User: The target is a PAS domain-containing protein from Micromonosporaceae, possibly just one domain of it.

Target sequence: MTHIELSLSPLEPIAVDPLHSWSVPVSSAEESCLVIDASGVIVAASTAWIRLLSVERPSELAGHHVRDVLCLIDFTAAGNELGEAEREQIPPLLALTSKRPARGLLRVRGAQGAPSRTLDAVSTPLWQSGQVVGSLSFFAAV

Starting binder: SEEEEEKKKFKKLSEEELKKLIEKLYKDDSEEDLLILLEALGYQLDIVKNSDKEYYKEIKRYTKAVMKFLKKRFPDVDEKDLEKVKKKLQ

Structure prediction before any mutation:
Amino acid sequence: MTHIELSLSPLEPIAVDPLHSWSVPVSSAEESCLVIDASGVIVAASTAWIRLLSVERPSELAGHHVRDVLCLIDFTAAGNELGEAEREQIPPLLALTSKRPARGLLRVRGAQGAPSRTLDAVSTPLWQSGQVVGSLSFFAAV
Amino acid sequence: SEEEEEKKKFKKLSEEELKKLIEKLYKDDSEEDLLILLEALGYQLDIVKNSDKEYYKEIKRYTKAVMKFLKKRFPDVDEKDLEKVKKKLQ
């Protein structure tokens, strides 16, 4: 018997298991997009997202925390690596902790020889049974 | 007793139930928060449009309801900020 509980999540009425349900369209999407779970671990990513992030280890994305895959730097001319607290404020992770839609800019260091990139990320929490179970994010180069 | 029921992929809400849910969920959100949500819903529509017809239908219903709530609560919203999402709802 399936129990139904009233949810405060905007997306729960759409999907019963959003991490699974979103993994298929995300994996085949032309857009740069990403699903992470509540721990920040990558569940699915589009090819466009993998290319956008300069793909040093594409075979190792799933099961890794998004902060460990992204080489995040600040917006100074020196491009210093972000500290731990600042890394937790990127939109995919902020959507988890705030439980609200999140948008922001982030800057990633390019692979050896490649330029750094500024990304505009839009993220929403994914809900199941009244709990945030992940986030879904879309990225554009600016 | 162990009942066997095929799990629902989606919980289907009436239009009135959906309206009330959205009002409850977003009563404290700013205009900017709701615009971010609508932009995200627009991206979601794009990626499911040709891959999951049922998902597309439900996200479209949800997006329309969020837009109605936004306009009701923030009647001075700039219609230019809604144009991209409106195009995707047609």
């Amino acid at each position: 018997m399936t129990h139904i509980e009233l949810s405060l999540s905007p997306l729960e009425p759409i999907a019963v298991d959003p991490l699974h349900s979103w993994s298929v369209p995300v994996s085949s999407a032309e857009e740069s997009c990403l699903v992470i779970d509540a721990s920040g671990v990558i569940v699915a990513a589009s090819t466009a997202w993998i290319r956008l992030l300069s793909v040093e280890r594409p075979s190792e994305l799933a099961g890794h925390h998004v902060r460990d895959v992204l080489c995040l730097i600040d917006f100074t001319a020196a491009g210093n690596e972000l500290g731990e607290a600042e890394r937790e404020q990127i939109p995919p992770l902020l959507a988890l902790t705030s439980k609200r839609p999140a948008r922001g800019l982030l800057r990633v260091r390019g692979a050896q020889g490649a330029p750094s990139r500024t990304l505009d990320a839009v993220s929403t929490p994914l809900w199941q049974s009244g709990q945030v179970v992940g986030s879904l994010s879309f990225f554009a180069a600016v | 007793s162990e009942e066997e029921e095929e799990k629902k992929k989606f919980k289907k809400l009436s239009e009135e139930e959906l309206k009330k849910l959205i009002e409850k969920l977003y009563k404290d959100d700013s205009e900017e928060d709701l615009l971010i949500l609508l932009e995200a819903l627009g991206y979601q529509l794009d990626i499911v449009k040709n891959s999951d017809k049922e998902y597309y239908k439900e996200i479209k219903r949800y997006t329309k309801a969020v837009m109605k709530f936004l306009k009701k609560r923030f009647p001075d919203v700039d219609e230019k900020d809604l144009e991209k999402v409106k195009k995707k709802l047609q």

All structures and effects of sequence changes here are computed predictions, not measurements.

The first mutant changes binder Leu21 to Glu and Tyr43 to Lys. Leu21 touches target Pro13, and Tyr43 target Val122 and Phe138. I only have budget for improved binding. Does it qualify?

Expert: It doesn't; predicted binding is flat, so the starting design stays. Glu21 lies against target Pro10 and Lys43 keeps Phe138, suggesting that both sites can accommodate a long, charged side chain.

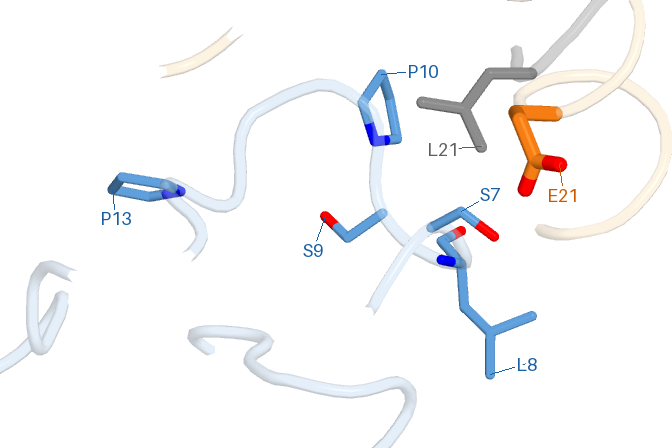
Binder Leu21 to Glu near target Pro10 and Pro13, with the old side chain gray, the new one orange and target residues blue. The close-ups each come from a single predicted structure, whose polar contacts are dashed; the text follows the consensus of the predictions, so the two can differ.

User: How would you characterise the impact of Ile36 to Phe, Val48 to Trp and Tyr55 to Thr on the bound state? Ile36 touches target Pro101 and Arg103, Val48 target Trp22 and Pro25, and Tyr55 target Ile14, Ala15, Ser21 and Trp22, hydrogen bonding to the last.

Expert: It is predicted to be greatly destabilised, with no reliable placement of the binder. The larger rings may crowd the interface while threonine leaves a gap.

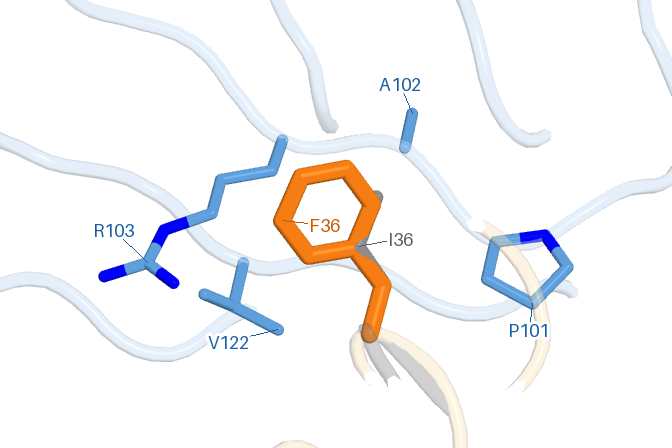
Binder Ile36 to Phe, overlaid on the earlier pose by target Pro101 and Arg103.

User: If the binder carried Lys24 to Val, Glu39 to Asp and Val48 to Leu, would binding get stronger? Lys24 grazes target Leu6 and Leu8, Glu39 pairs with target Arg103, and Val48 touches target Trp22 and Pro25.

Expert: Yes, it is predicted to strengthen, making this the best design so far. Val24 meets target Leu11, Asp39 keeps the salt bridge and Leu48 keeps both partners. Better hydrophobic packing may contribute, though no change is isolated.

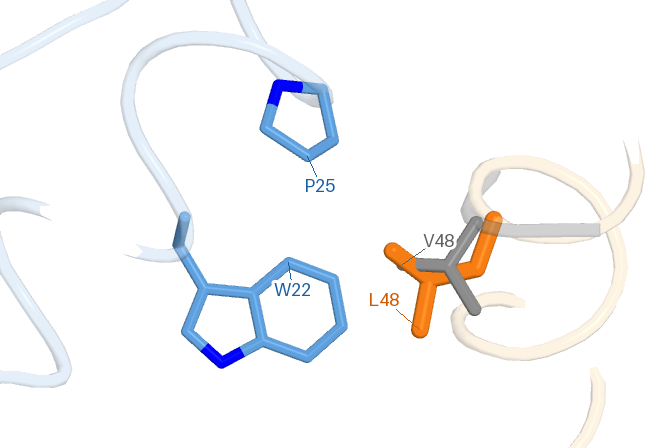
Binder Val48 to Leu beside target Trp22 and Pro25.

User: True or false: Lys8 to Met, Leu37 to Tyr, Ile47 to Val and Glu58 to Met together alter binding very little. Lys8 and Glu58 skim target Val16 and Ile14 respectively, Leu37 touches target Pro101, and Ile47 nestles among target Trp22, Pro25, Val26, Ala29, Glu31 and Phe138.

Expert: False; predicted binding deteriorates sharply, leaving the pose uncertain. Shortening the well-surrounded Ile47 could open a cavity, but the other changes may matter too.

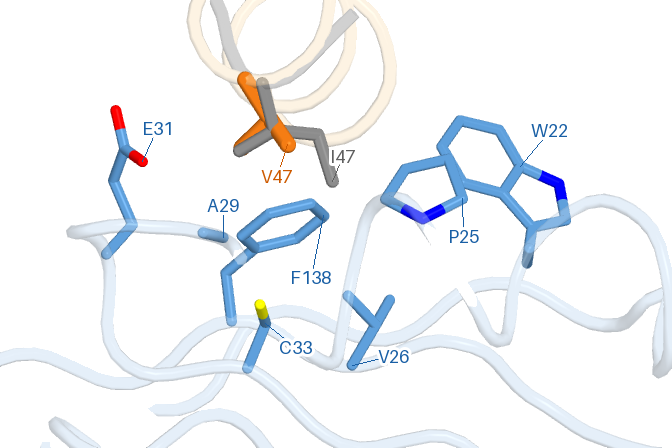
Binder Ile47 to Val, overlaid on the earlier pose among target Trp22, Val26 and Phe138.

User: Does Phe10 to Val with Tyr55 to Met earn a place in my budget? Phe10 touches target Ile14, while Tyr55 spans target Ile14, Ala15, Ser21 and Trp22.

Expert: It does; predicted binding goes up, and both changes carry forward. Val10 keeps Ile14, Met55 keeps Ser21 and Trp22, and binder Lys7 gains target His20. Tyrosine's hydrogen bond appears dispensable, but the contacts don't clearly explain the gain.

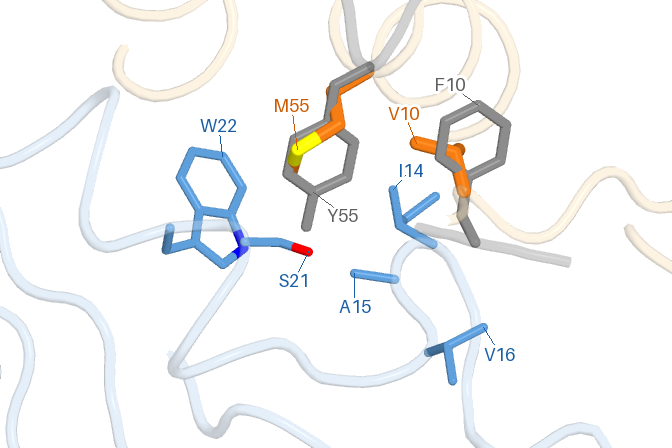
Binder Tyr55 to Met and Phe10 to Val near target Ile14, Ser21 and Trp22.

User: What happens to the bound state with Leu25 to Phe, Asp29 to Phe, Tyr43 to His and Ser51 to Ala? Leu25 touches target Trp127 and Tyr43 target Phe138. Asp29 brushes target Arg100 and Pro101, and Ser51 target Pro25.

Expert: It is predicted to be stabilised, and this becomes the best design so far. Phe25 covers target Leu8, Ser9, Pro10 and Trp127, and Phe29 lies on Arg100 and Pro101. His43 keeps Phe138 and hydrogen bonds to target Glu31, while Ala51 settles on Pro25.

The pose shifts: binder Asp33 gains a salt bridge to target Arg100, while binder Lys7, Lys9 and Val10 lose contacts. Burying more nonpolar surface plausibly outweighs those losses.

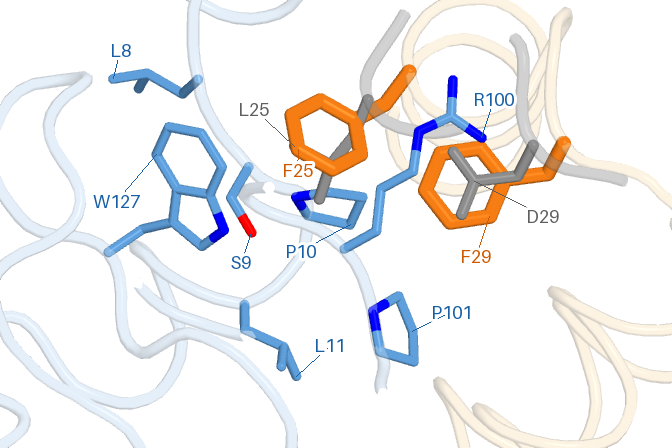
Binder Leu25 to Phe and Asp29 to Phe near target Pro10, Trp127, Arg100 and Pro101.

User: Would Lys11 to Ile and Phe25 to Ile strengthen binding? Lys11 hardly reaches target Pro13, and Phe25 covers target Leu8 through Pro10 and Trp127.

Expert: No, it is expected to weaken greatly, and no dependable pose emerges. Isoleucine, smaller and branched near the backbone, may be unable to replace the ring's broad contact.

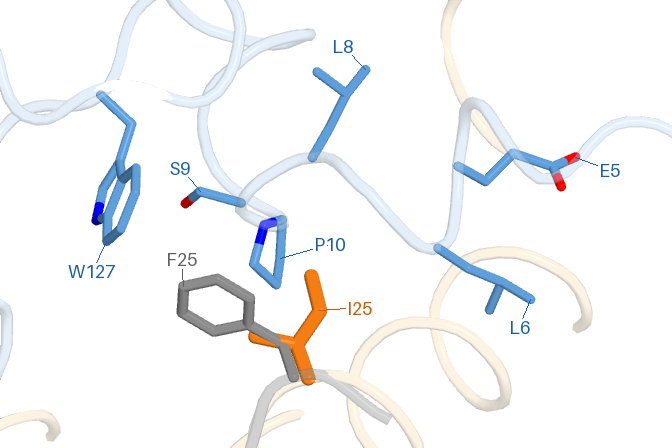
Binder Phe25 to Ile, overlaid on the earlier pose by target Pro10 and Trp127.

User: True or false: Leu18 to Asn, Leu21 to Gln, Leu48 to Glu and Glu58 to Gln make little difference. Leu18 grazes target Pro10, Leu21 touches target Glu5 and Pro10, Leu48 target Trp22 and Pro25, and Glu58 target Ile14.

Expert: False; modelled binding falls steeply, with the binder's position unresolved. Putting Glu48's charge against a nonpolar patch is one plausible cause.

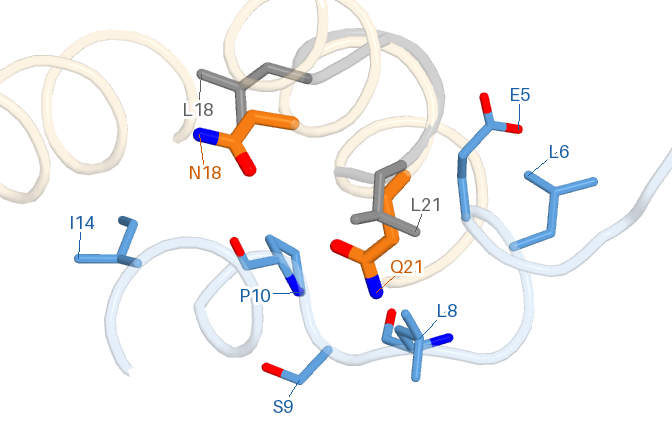
Binder Leu21 to Gln and Leu18 to Asn, overlaid on the earlier pose near target Glu5 and Pro10.

User: Is Glu17 to His, Tyr26 to Gln, Ile36 to Trp and Asp46 to Glu worth my budget? Glu17 has no steady partner, Tyr26 touches target Pro10, Ile36 target Pro101 through Arg103, and Asp46 sits near the like-charged target Glu31.

Expert: It isn't; predicted binding drops heavily, without a trustworthy pose. Both mutants with an aromatic at binder position 36 fare badly, hinting at limited room, though each carries other changes.

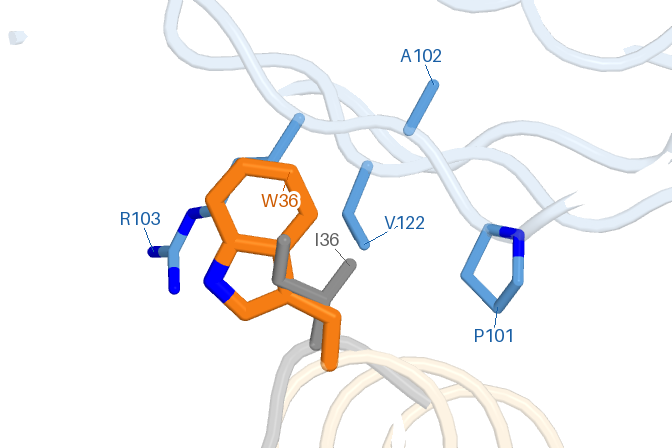
Binder Ile36 to Trp, overlaid on the earlier pose by target Pro101, Ala102 and Arg103.

User: How does the bound state respond to Leu21 to Gln, Glu58 to Leu and Tyr62 to Ile? Leu21 touches target Glu5 and Pro10, Glu58 target Ile14, and Tyr62 target Pro10 and Leu11.

Expert: It is essentially unaltered in the prediction, so nothing carries forward. Gln21 keeps Pro10 and hydrogen bonds to the backbone of target Leu8 and Ser9. Leu58 keeps Ile14, and Ile62 touches Leu11 and Ile14. Gln21 alone therefore probably doesn't explain the earlier loss.

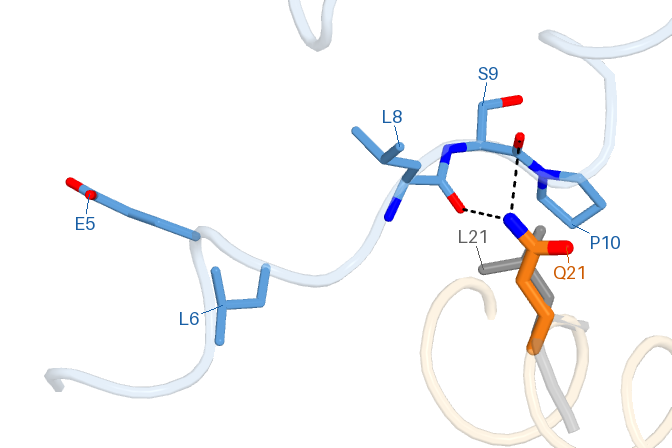
Binder Leu21 to Gln beside target Leu8, Ser9 and Pro10.

User: Would binding get stronger with Leu48 to Arg and Tyr62 to Phe? Leu48 rests on target Trp22 and Pro25, and Tyr62 on target Pro10 and Leu11.

Expert: No, it is predicted to weaken severely, with no convincing pose. Since binder position 62 tolerates isoleucine, the likelier cause is bulky, charged Arg48 on a nonpolar patch.

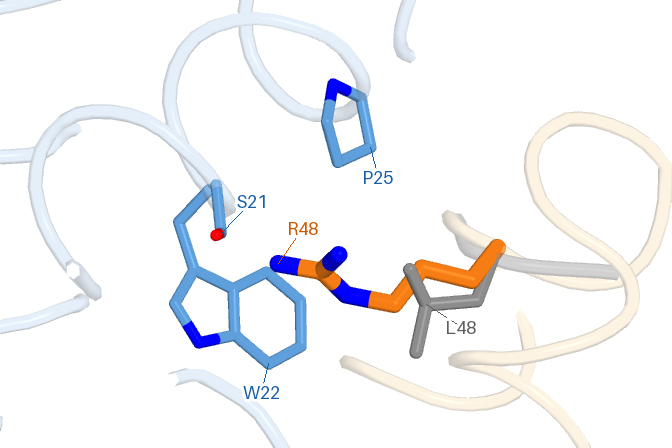
Binder Leu48 to Arg, overlaid on the earlier pose by target Trp22 and Pro25.

User: True or false: Val24 to Leu with Ile59 to Val barely affects binding. Val24 touches target Leu6, and Ile59 skims target Leu11, Ile14 and Trp22.

Expert: True, as predicted, and the best design so far stands. Leu24 only brushes target Glu5, Val59 meets Trp22, and binder Tyr26 loses target Pro10. These similar hydrophobic side chains may simply trade minor contacts.

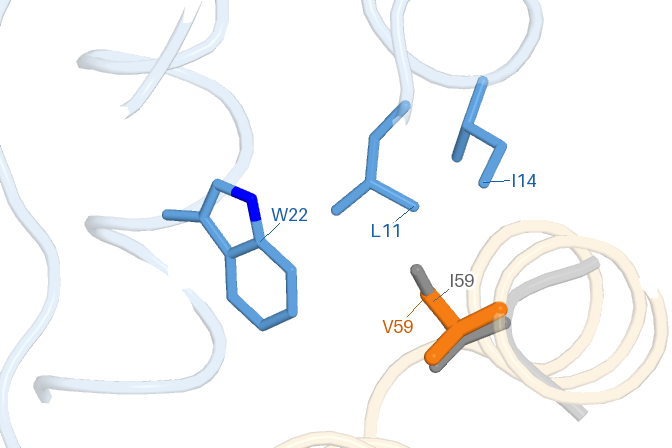
Binder Ile59 to Val near target Leu11, Ile14 and Trp22.

User: Does Phe25 to Ile with Gln44 to Glu qualify for my budget? Phe25 covers target Leu8 through Pro10 and Trp127. Gln44 touches target Trp22, Leu136 and Phe138 and hydrogen bonds to target Thr124.

Expert: It doesn't; computed binding goes far down, and the pose is undetermined. Ile25 is again a suspect, and Glu44 would probably bury a charge among hydrophobic residues.

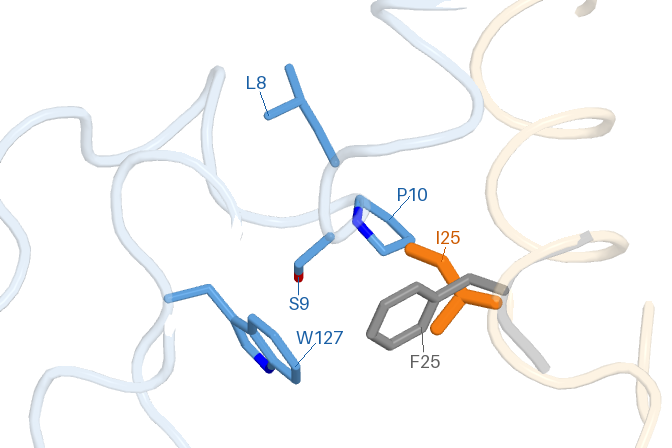
Binder Phe25 to Ile, overlaid on the earlier pose near target Leu8, Pro10 and Trp127.

User: How would Lys20 to Arg, Asp33 to Ser and Met55 to Gln affect the bound state? Lys20 has no steady partner, Asp33 pairs with target Arg100, and Met55 touches target Ser21 and Trp22.

Expert: Its predicted stability is about the same, so the changes are dropped. Arg20 still lacks a partner, Ser33 grazes target Pro101, and Gln55 lightly touches target Ile14, Ala15, Ser21 and Trp22. The Arg100 salt bridge seems optional.

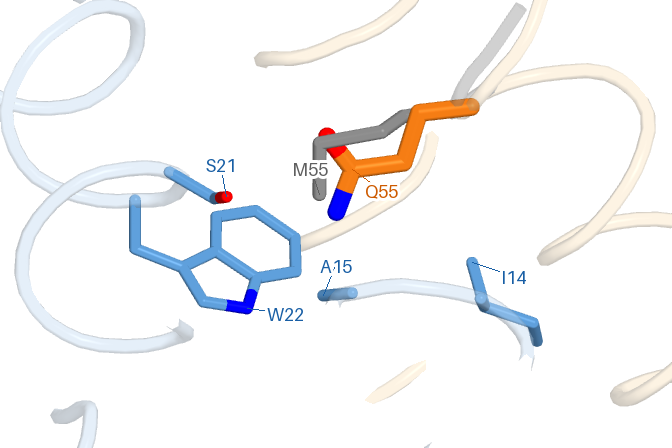
Binder Met55 to Gln near target Ile14, Ser21 and Trp22.

User: With Ile22 to Asp, His43 to Phe and Ile47 to Trp, would binding strengthen? Ile22 touches target Pro10, His43 target Glu31 and Phe138, and Ile47 fills the patch between target Trp22 and Phe138.

Expert: No, it is expected to become far weaker, with no clear placement. Trp47 may overfill its site, Asp22 would put charge beside proline, and Phe43 cannot keep the hydrogen bond to Glu31.

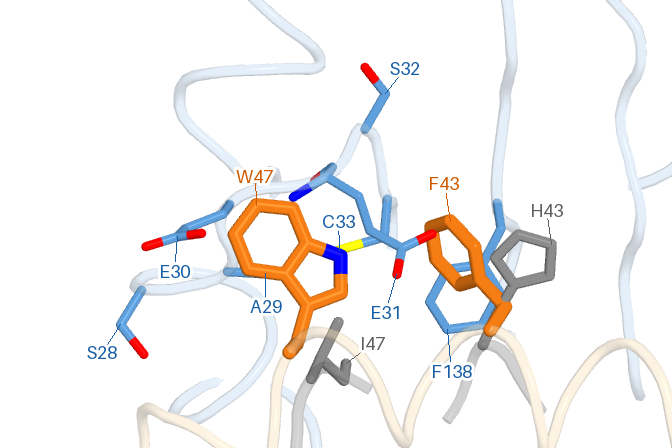
Binder Ile47 to Trp and His43 to Phe, overlaid on the earlier pose near target Ala29, Glu31 and Phe138.

User: True or false: Lys20 to Glu with Glu58 to Met changes binding very little. Lys20 has no lasting contact, and Glu58 touches target Ile14.

Expert: False; predicted binding deteriorates greatly, and the pose is in doubt. The contacts don't explain this, especially as leucine is tolerated at binder position 58.

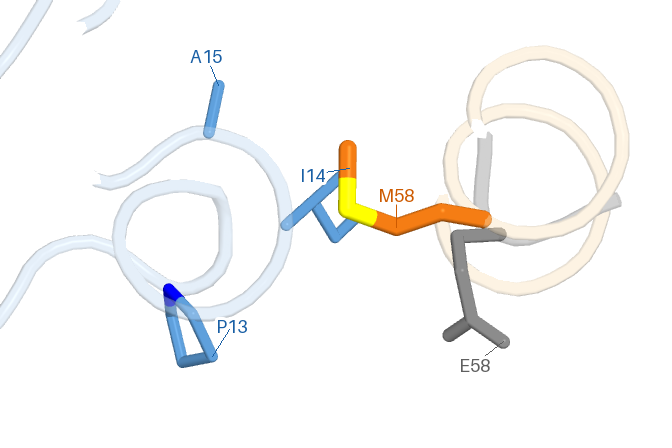
Binder Glu58 to Met, overlaid on the earlier pose by target Pro13 and Ile14.

User: Should my budget cover Val10 to Phe, Asp39 to Glu and Leu48 to Val? Val10 has no steady partner, Asp39 pairs with target Arg103, and Leu48 touches target Trp22 and Pro25.

Expert: No; predicted binding is flat. Phe10 reaches target Ile14 and Ala15, while Glu39 and Val48 keep the same partners. All three restore starting residues, suggesting that the earlier gains owe more to accompanying changes.

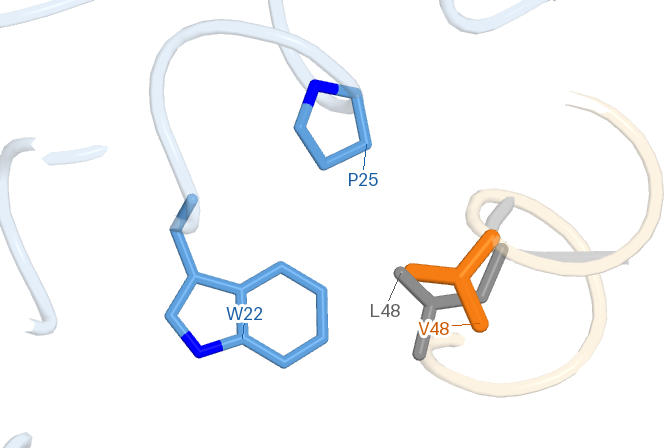
Binder Leu48 to Val beside target Trp22 and Pro25.

User: Which design is best overall, and what does this target want?

Expert: The sixth mutant, which combines Val10, Val24, Phe25, Phe29, Asp39, His43, Leu48, Ala51 and Met55. It is predicted to bind far better than the starting design, with a confidently modelled interface.

Final binder: SEEEEEKKKVKKLSEEELKKLIEVFYKDFSEEDLLILLDALGHQLDILKNADKEMYKEIKRYTKAVMKFLKKRFPDVDEKDLEKVKKKLQ

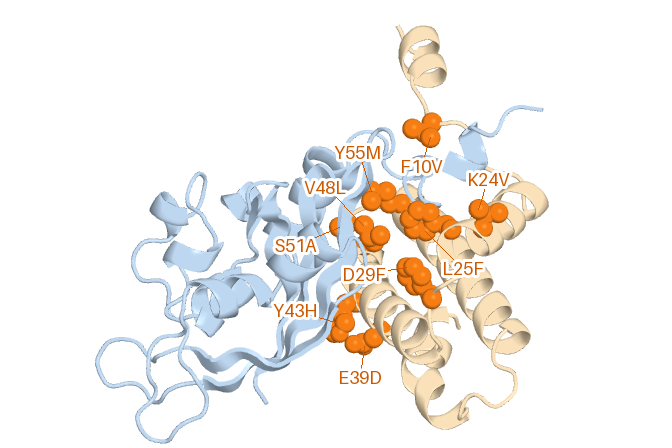
The final complex, with the target pale blue, the binder pale orange and side chains that differ from the start as orange spheres.

The predictions favor well-fitted hydrophobic packing, though grouped changes leave individual contributions uncertain. Around target Trp22, Pro25 and Phe138, they favor binder Ile47, leucine or valine at 48, and neutral Gln44, which hydrogen bonds to target Thr124. Binder Phe25 covers target Leu8 through Pro10 and Trp127, while Phe29, Ile36 and Leu37 gather around target Pro101.

Either acid at binder position 39 pairs with target Arg103, and His43 offers target Glu31 a hydrogen bond. Binder positions 21, 33 and 55 accept some polar replacements.

The predictions caution against charge or great bulk at binder position 48, resizing Ile47, aromatics at 36, isoleucine at 25, glutamate at 44 and, for unclear reasons, methionine at 58.